The target was H6739_17120, a bacterial protein of the UPF0102 family. The site lay where one face of a helix meets the neighboring strands and the acidic end of the chain, a surface that mixes hydrophobic side chains with charges of both signs.

Target sequence: MPSARRRAAYRAGLDAEERVAEHLEAAGWRIIARRWRGGRGELDLIARDGSRLRFVEVKLRQPGDPVGLECVSGHKLRRLRSAAEAFLMGYDGPLREACLMVALVEPGPDGVAIHLLDDPD

The binder was a 126-residue nanobody, with the starting sequence: EVQLLESGGGLVQAGDSLRLSCAASGRTSRILSYGWFRQAPGKEREFVAAITWFRGSTYYADSVKGRFTISRDNAKNTVYLQMNSLKPEDTAIYYCAANSRWVFDDDSDESDFKYWGQGTQVTVSS

Computed backbone of the complex, before any changes:
Amino acid sequence: MPSARRRAAYRAGLDAEERVAEHLEAAGWRIIARRWRGGRGELDLIARDGSRLRFVEVKLRQPGDPVGLECVSGHKLRRLRSAAEAFLMGYDGPLREACLMVALVEPGPDGVAIHLLDDPD
Amino acid sequence: EVQLLESGGGLVQAGDSLRLSCAASGRTSRILSYGWFRQAPGKEREFVAAITWFRGSTYYADSVKGRFTISRDNAKNTVYLQMNSLKPEDTAIYYCAANSRWVFDDDSDESDFKYWGQGTQVTVSS
């Protein structure tokens, strides 16, 4: 049986993903896929706003974690790109631009804070 | 941060060819698109060409299609603009641009790109 800690971590990941999806929808994005598998990876969410796409990695931030896309390892980044490229190969909707996005979920005293990073510095 | 440095500009005659280079340095591993823009005196900066890290996709403004070719050398973190059959109306400052986004549009504008070089002058005499 998986440990209670592993089940709690799994559920926290699913809850964070749903909070990010709600956050994106409130900002005008449409969620067009969840846990999409392709290429050599998986995308937590895919969001669309007109002719723009975002390939979203949801990350629960721990104290001391790096900010921006640096919080995603080079190996993970290549897998996310591979999955995004596989999605783009089959996408026939309007498209002017797309990017990877990291949604950082930080627990705090008033619930969670969500930071969307679609243009890392 | 990303720094872009253009080179290869100069004075040429109509009909000549010229090759611009743009060397990228800094955090270049996240760059997914490069572009070239140009600005003639008294005009707004306009899109010239883009290259996107997706199946080698390239995009061109109508005014340069068939004459200009954008390419990249990932080992050198350098992007090139080969300009053939130059015309006096190609006279401009040429800017290299980059972003961490895939760009799929022949009509991109400067808001699609985050990082910019300082430009290199190209002058085409008749």

Numbering runs sequentially along each chain, rather than following an antibody scheme. Every structure and binding change described here came from a prediction model, and none was measured.

In the starting complex, the nanobody's CDR1 loop sat by the target's Arg81, and CDR2 lay against the helix at Glu85, Leu88 and Met89. CDR3 ran along the strand around target Ala98 and reached Asp119 and Asp121. Each step made one mutation in the binder and compared it with the parent sequence, the best design up to that point.

## Step 1: Ile31Asp

Ile31, in CDR1, had no consistent contact with the target. What Ile31Asp did, basically, was sharply reduce predicted binding. The model could no longer place the binder with confidence, so there were no reliable new contacts to inspect. The isoleucine may have supported the loop's shape in a way that a small, charged residue could not.

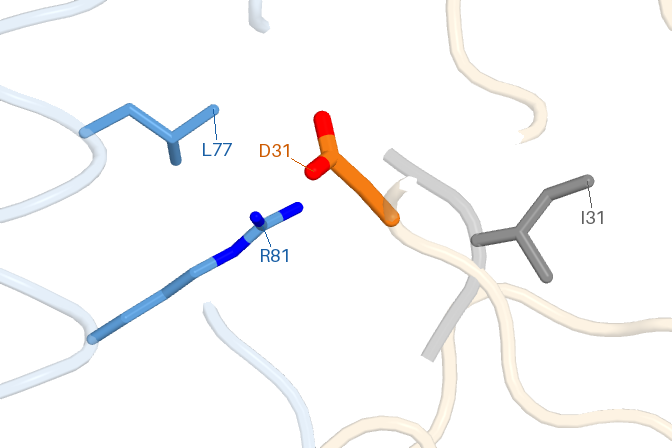
Ile31Asp laid onto the parent's pose near target Leu77 and Arg81, with the old side chain gray, the new one orange and target residues blue. Only one of the repeated predictions is pictured each time, with dashes for its possible hydrogen bonds; the discussion ignores those that don't recur across predictions.

## Step 2: Ser29Tyr

Ser29, also in CDR1, hydrogen-bonded through its backbone to the target's Arg81. In this model, Ser29Tyr appeared to leave the binder no better or worse at binding. Tyrosine kept that bond and rested against target Leu77, while binder Arg101 gained a salt bridge to target Asp119. A backbone bond can survive a change of side chain, which may explain the tolerance. The parent kept its serine.

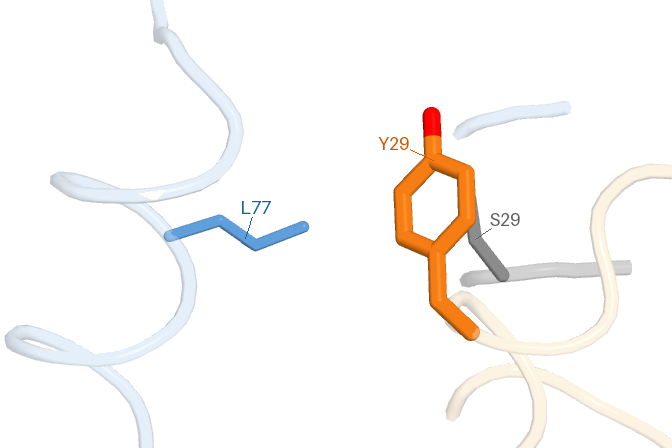
Ser29Tyr beside the target's Leu77.

## Step 3: Leu32Ser

Leu32 of CDR1 lay against the target's Arg81. The binder bearing Leu32Ser was predicted to stick less well than the parent. Serine hydrogen-bonded to Arg81 instead, and binder Trp102 picked up a hydrogen bond to target Glu85. Arginine has a long hydrocarbon stem beneath its charged tip, and a leucine fitted snugly against it was probably worth more than these polar contacts.

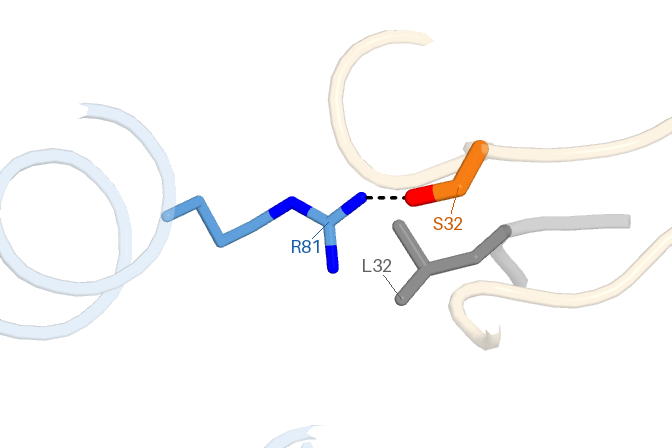
Leu32Ser next to the target's Arg81.

## Step 4: Phe104Arg

Phe104, in CDR3, nestled against the target's Leu88, Leu95, Arg96 and Glu97, and paired backbone to backbone with Arg96. Phe104Arg seemed to diminish predicted affinity greatly. The backbone pairing survived, but the arginine packed only against Leu95. The likely cost was pulling an aromatic ring out of a hydrophobic patch, perhaps compounded by placing a positive charge near target Arg96.

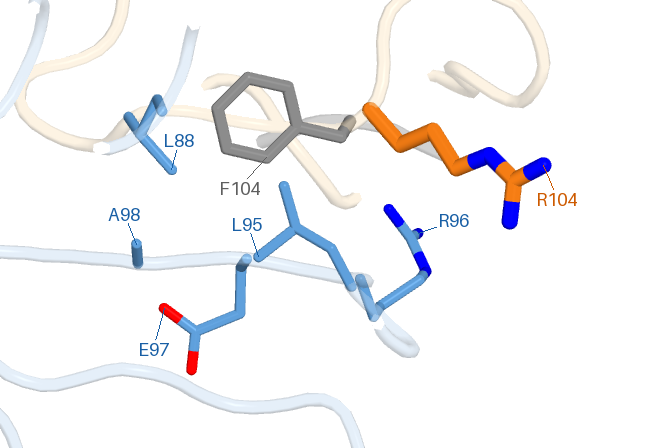
Phe104Arg among the target's Leu88, Leu95, Arg96, Glu97 and Ala98.

## Step 5: Trp53Ser

Trp53, in CDR2, only grazed the target's Glu85. The model suggested that Trp53Ser might render the binder more potent at binding than the parent. Serine was just as marginal a neighbor of Glu85, so the contacts did not explain the gain. Possibly removing a bulky ring let the surrounding loops settle more comfortably. This variant became the parent sequence.

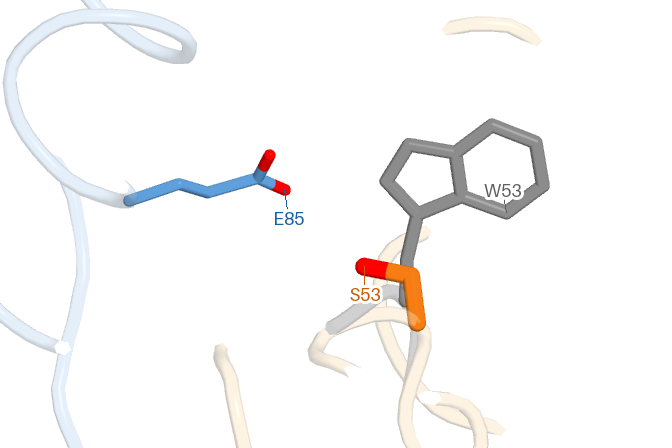
Trp53Ser near the target's Glu85.

## Step 6: Leu32Phe

In the new parent, Leu32 still leaned on the target's Arg81. The verdict on Leu32Phe was a large drop in predicted affinity. That came despite extra contacts: the ring reached target Leu100 as well as Arg81, and binder Ser53 and Trp102 both hydrogen-bonded to target Glu85. With serine also disfavored here, the space seemed suited to a medium-sized hydrophobic residue, and a rigid ring may have nudged its neighbors out of place.

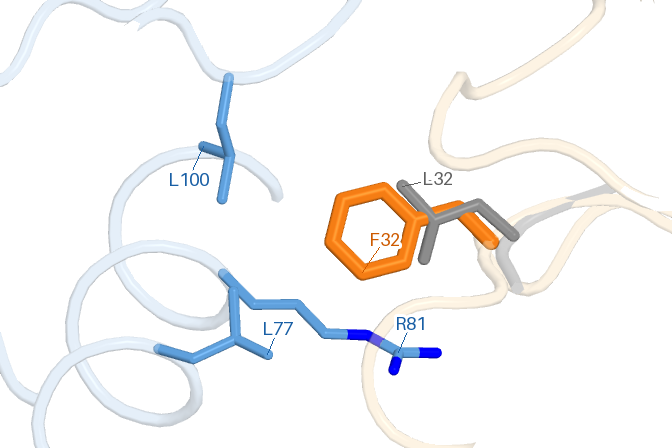
Leu32Phe with the target's Leu77, Arg81 and Leu100.

## Step 7: Arg30Pro

Arg30, in CDR1, hydrogen-bonded through its backbone to the target's Arg81. It also lay against target Asp121 and bonded to that residue's backbone. What Arg30Pro did, in essence, was weaken modelled binding. Proline merely rested on Arg81, and binder Tyr115 gained a hydrogen bond to Asp121. Proline restricts the backbone and has no hydrogen bond donor, so it may have suited both this loop and its polar surroundings poorly.

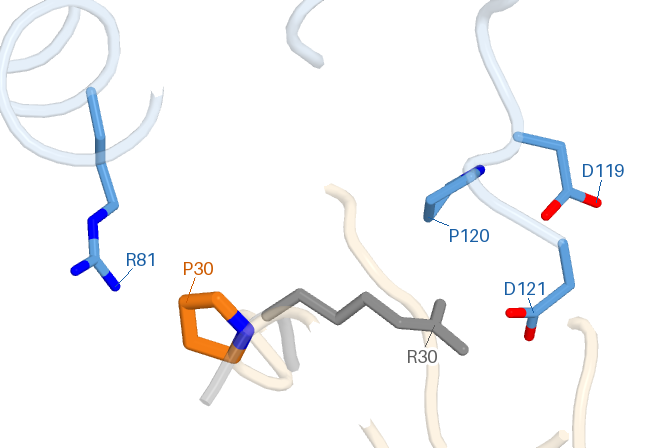
Arg30Pro near the target's Arg81, Asp119, Pro120 and Asp121.

## Step 8: Arg30Ser

Arg30Ser replaced the same arginine, which spanned the target's Arg81 and Asp121. In the model, this mutation appeared to leave binding about where it was. Serine preserved the backbone bond to Arg81, and both touched and hydrogen-bonded to Asp121. That suggested the position needed neither length nor positive charge. With nothing gained, Arg30 stayed.

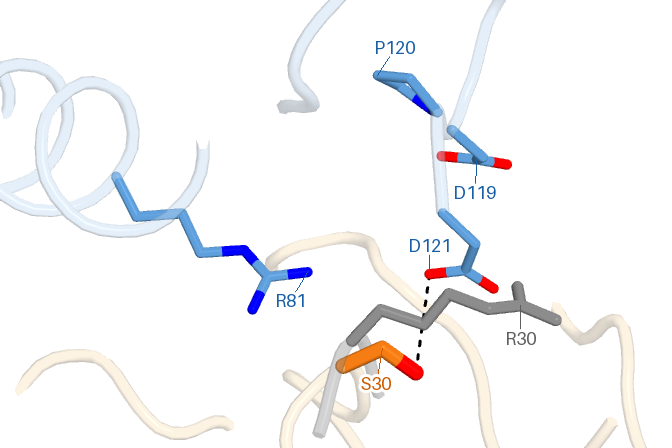
Arg30Ser near the target's Arg81, Asp119, Pro120 and Asp121.

## Step 9: Phe54Leu

Phe54, in CDR2, lay across the target helix at Glu85, Leu88 and Met89. The binder carrying Phe54Leu was expected to hold the target less well than the parent. Leucine touched the same residues, so any difference presumably lay in the quality of the fit. A smaller, branched side chain may have covered this surface less fully than a flat ring.

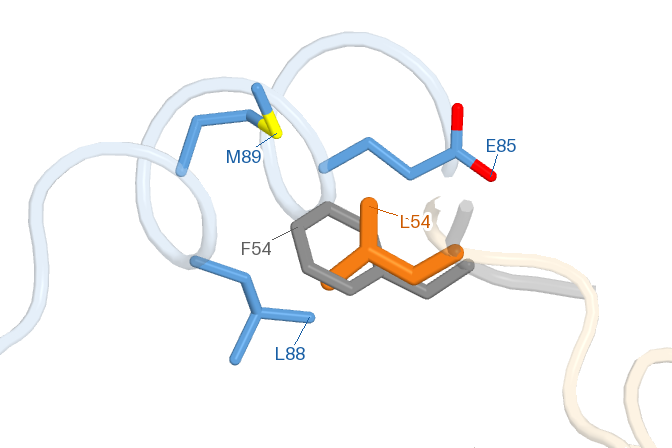
Phe54Leu against the target's Glu85, Leu88 and Met89.

## Step 10: Asp105Ser

Asp105, in CDR3, sat against the target's Arg96 and formed a salt bridge with it. Asp105Ser seemed to enhance predicted affinity. Serine stayed in contact without the salt bridge, and the backbone of binder Asp107 gained a hydrogen bond to Arg96. Exposed salt bridges often contribute little, and removing a charge from this very acidic stretch of CDR3 may have eased repulsion within the loop. The parent sequence now carried Trp53Ser + Asp105Ser.

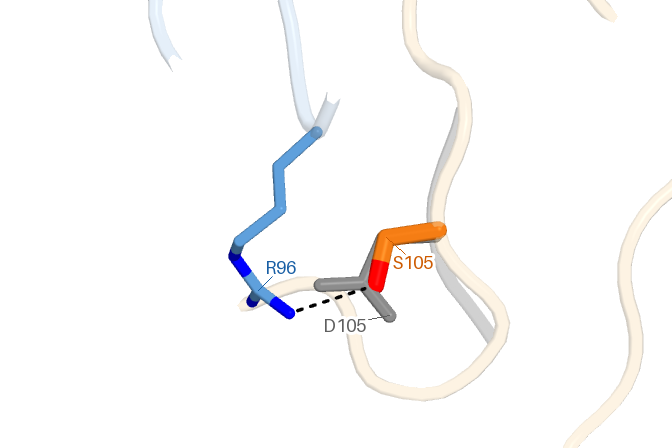
Asp105Ser beside the target's Arg96.

## Step 11: Ser57Arg

Ser57, in CDR2, made no lasting contact with the target. By the model's estimate, Ser57Arg might leave the binder about as potent as the parent. Arginine found no steady partner either, probably because the position lay outside the interface. The backbone bond from binder Asp107 to target Arg96 disappeared without evident cost, suggesting that it alone did not explain the previous step's gain. The parent was unchanged.

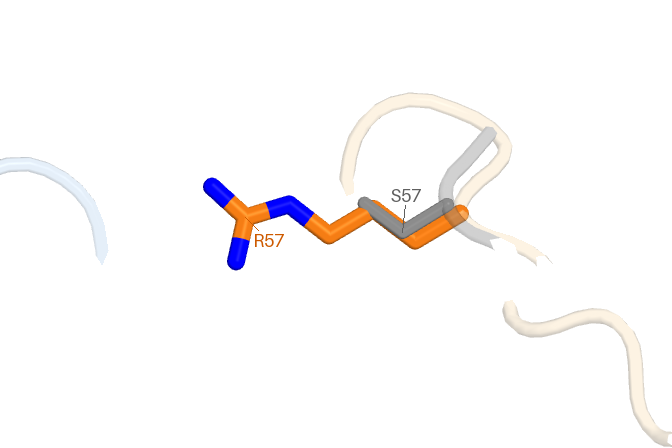
Ser57Arg, with no target residue close enough to be drawn.

## Step 12: Ser100Thr

Ser100, in CDR3, hydrogen-bonded to the target's Asp119 and Asp121. As for the status of Ser100Thr, predicted affinity was retained. Threonine bonded only to Asp119, which binder Lys114 now also leaned on, and the Asp107 backbone bond was again absent. The acidic tail of the target seemed able to accept different arrangements of polar partners. Ser100 remained in the parent.

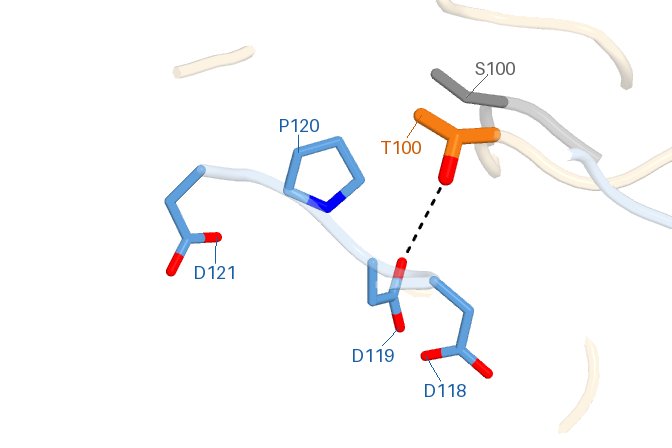
Ser100Thr by the target's Asp118, Asp119, Pro120 and Asp121.

## Step 13: Leu32Phe with Ser105 in place

Leu32Phe was tried on the current parent, where the leucine still contacted the target's Arg81. Its basic effect was to reduce computed binding, though by a smaller margin than in step 6. The ring again reached target Arg81 and Leu100, and binder Ser53 hydrogen-bonded to target Arg81 and Glu85. A loss on both backgrounds supported the idea that shape mattered more here than added contact.

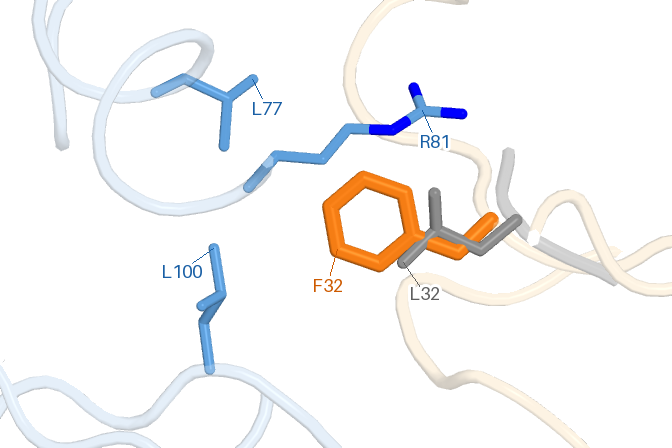
Leu32Phe on the later parent, with the target's Leu77, Arg81 and Leu100.

## Step 14: Ser100Tyr

Ser100Tyr put a large ring in place of the serine that bonded to the target's Asp119 and Asp121. In this model, the binder appeared neither better nor worse for it. Tyrosine lay against target Asp119 and Pro120 and hydrogen-bonded to Asp121. Binder Glu1 and Arg27 also reached the tail, while Arg30 stopped packing against Asp121. This edge of the site apparently had room to rearrange, and the mutation was not carried forward.

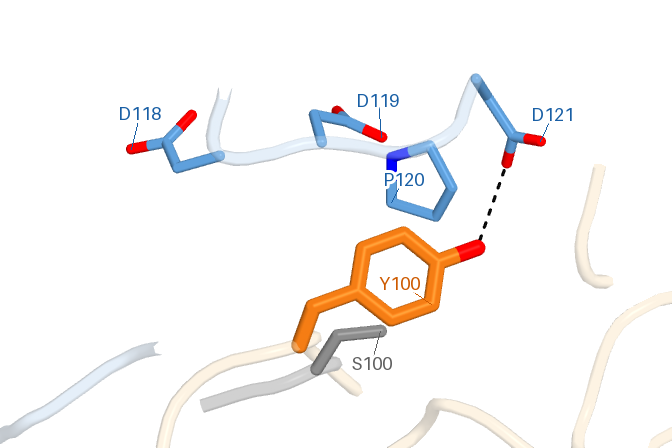
Ser100Tyr by the target's Asp118, Asp119, Pro120 and Asp121.

## Step 15: Arg30Ser with Ser105 in place

In this parent, Arg30 touched the target's Leu77 and Asp121, bonded through its backbone to Arg81, and hydrogen-bonded to the backbone of Pro120. The binder bearing Arg30Ser was predicted to stick about as well as the parent. Serine had only a hydrogen bond to Asp121, while binder Arg27 gained a salt bridge there. Even the Arg81 bond proved dispensable, so proline's earlier penalty may have owed more to its rigidity than to losing that bond. Arg30 was retained.

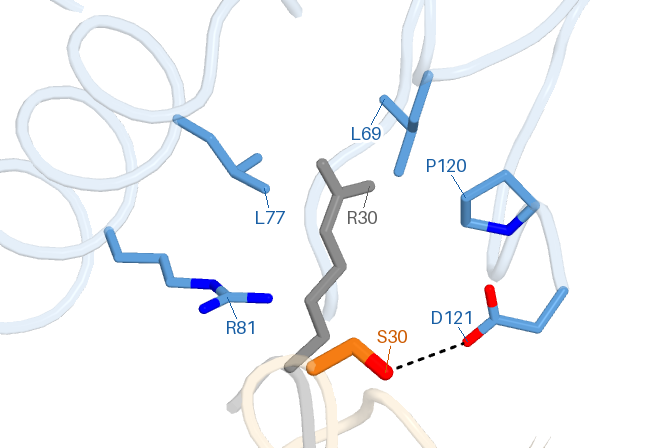
Arg30Ser with the target's Leu69, Leu77, Arg81, Pro120 and Asp121.

## Step 16: Phe54Tyr

Phe54Tyr added a hydroxyl to the ring resting on the target's Glu85, Leu88 and Met89. The mutation seemed to lower modelled affinity. Tyrosine kept those contacts and hydrogen-bonded to the backbone of Met89, but binder Trp102 lost touch with target Leu88, and Arg30 and Asp107 each gave up a contact. Accommodating the hydroxyl may have shifted the binder slightly. Together with the leucine result, this pointed to a preference for a plain aromatic ring.

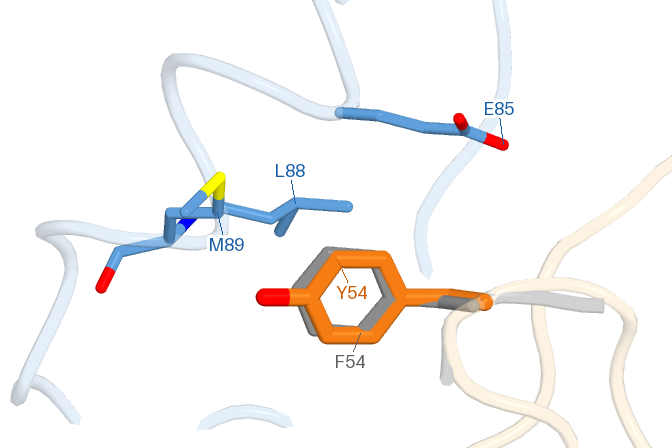
Phe54Tyr against the target's Glu85, Leu88 and Met89.

## What the target wanted

The best design was Trp53Ser + Asp105Ser, which had a confidently modelled interface and was predicted to bind far better than the starting nanobody.

Final sequence: EVQLLESGGGLVQAGDSLRLSCAASGRTSRILSYGWFRQAPGKEREFVAAITSFRGSTYYADSVKGRFTISRDNAKNTVYLQMNSLKPEDTAIYYCAANSRWVFSDDSDESDFKYWGQGTQVTVSS

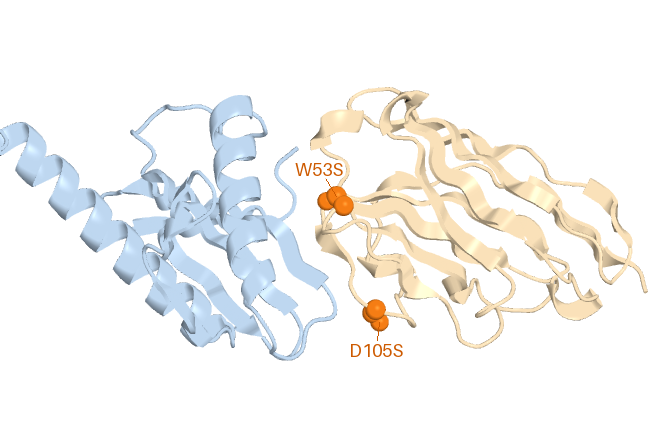
The final complex, with the target pale blue, the binder pale orange and the mutated side chains as orange spheres.

The predictions favored an aromatic core around the target's Leu88. Binder Phe54 covered the helix, Phe104 reached Leu95, and Trp102 sat between helix and strand, touching Phe55, Ala84 and Cys99 of the target. The backbones of Trp102 and Phe104 paired with target Ala98 and Arg96, while binder Arg101 formed salt bridges to target Glu97 and Asp118. Trp102 and Arg101 were never mutated, so their importance was inferred from structure alone.

Around that core, the model preferred binder Leu32 against target Arg81, isoleucine at position 31, and small, neutral serines at 53 and 105. Binder positions 29, 57 and 100 tolerated the substitutions tried, and 30 accepted serine as readily as arginine.

The predictions argued against aspartate at 31, arginine at 104, proline at 30, serine or phenylalanine at 32, and leucine or tyrosine at 54. Extra contacts were a poor guide: what this target appeared to want was well-fitted hydrophobic side chains at the center, without needless bulk or charge beside them.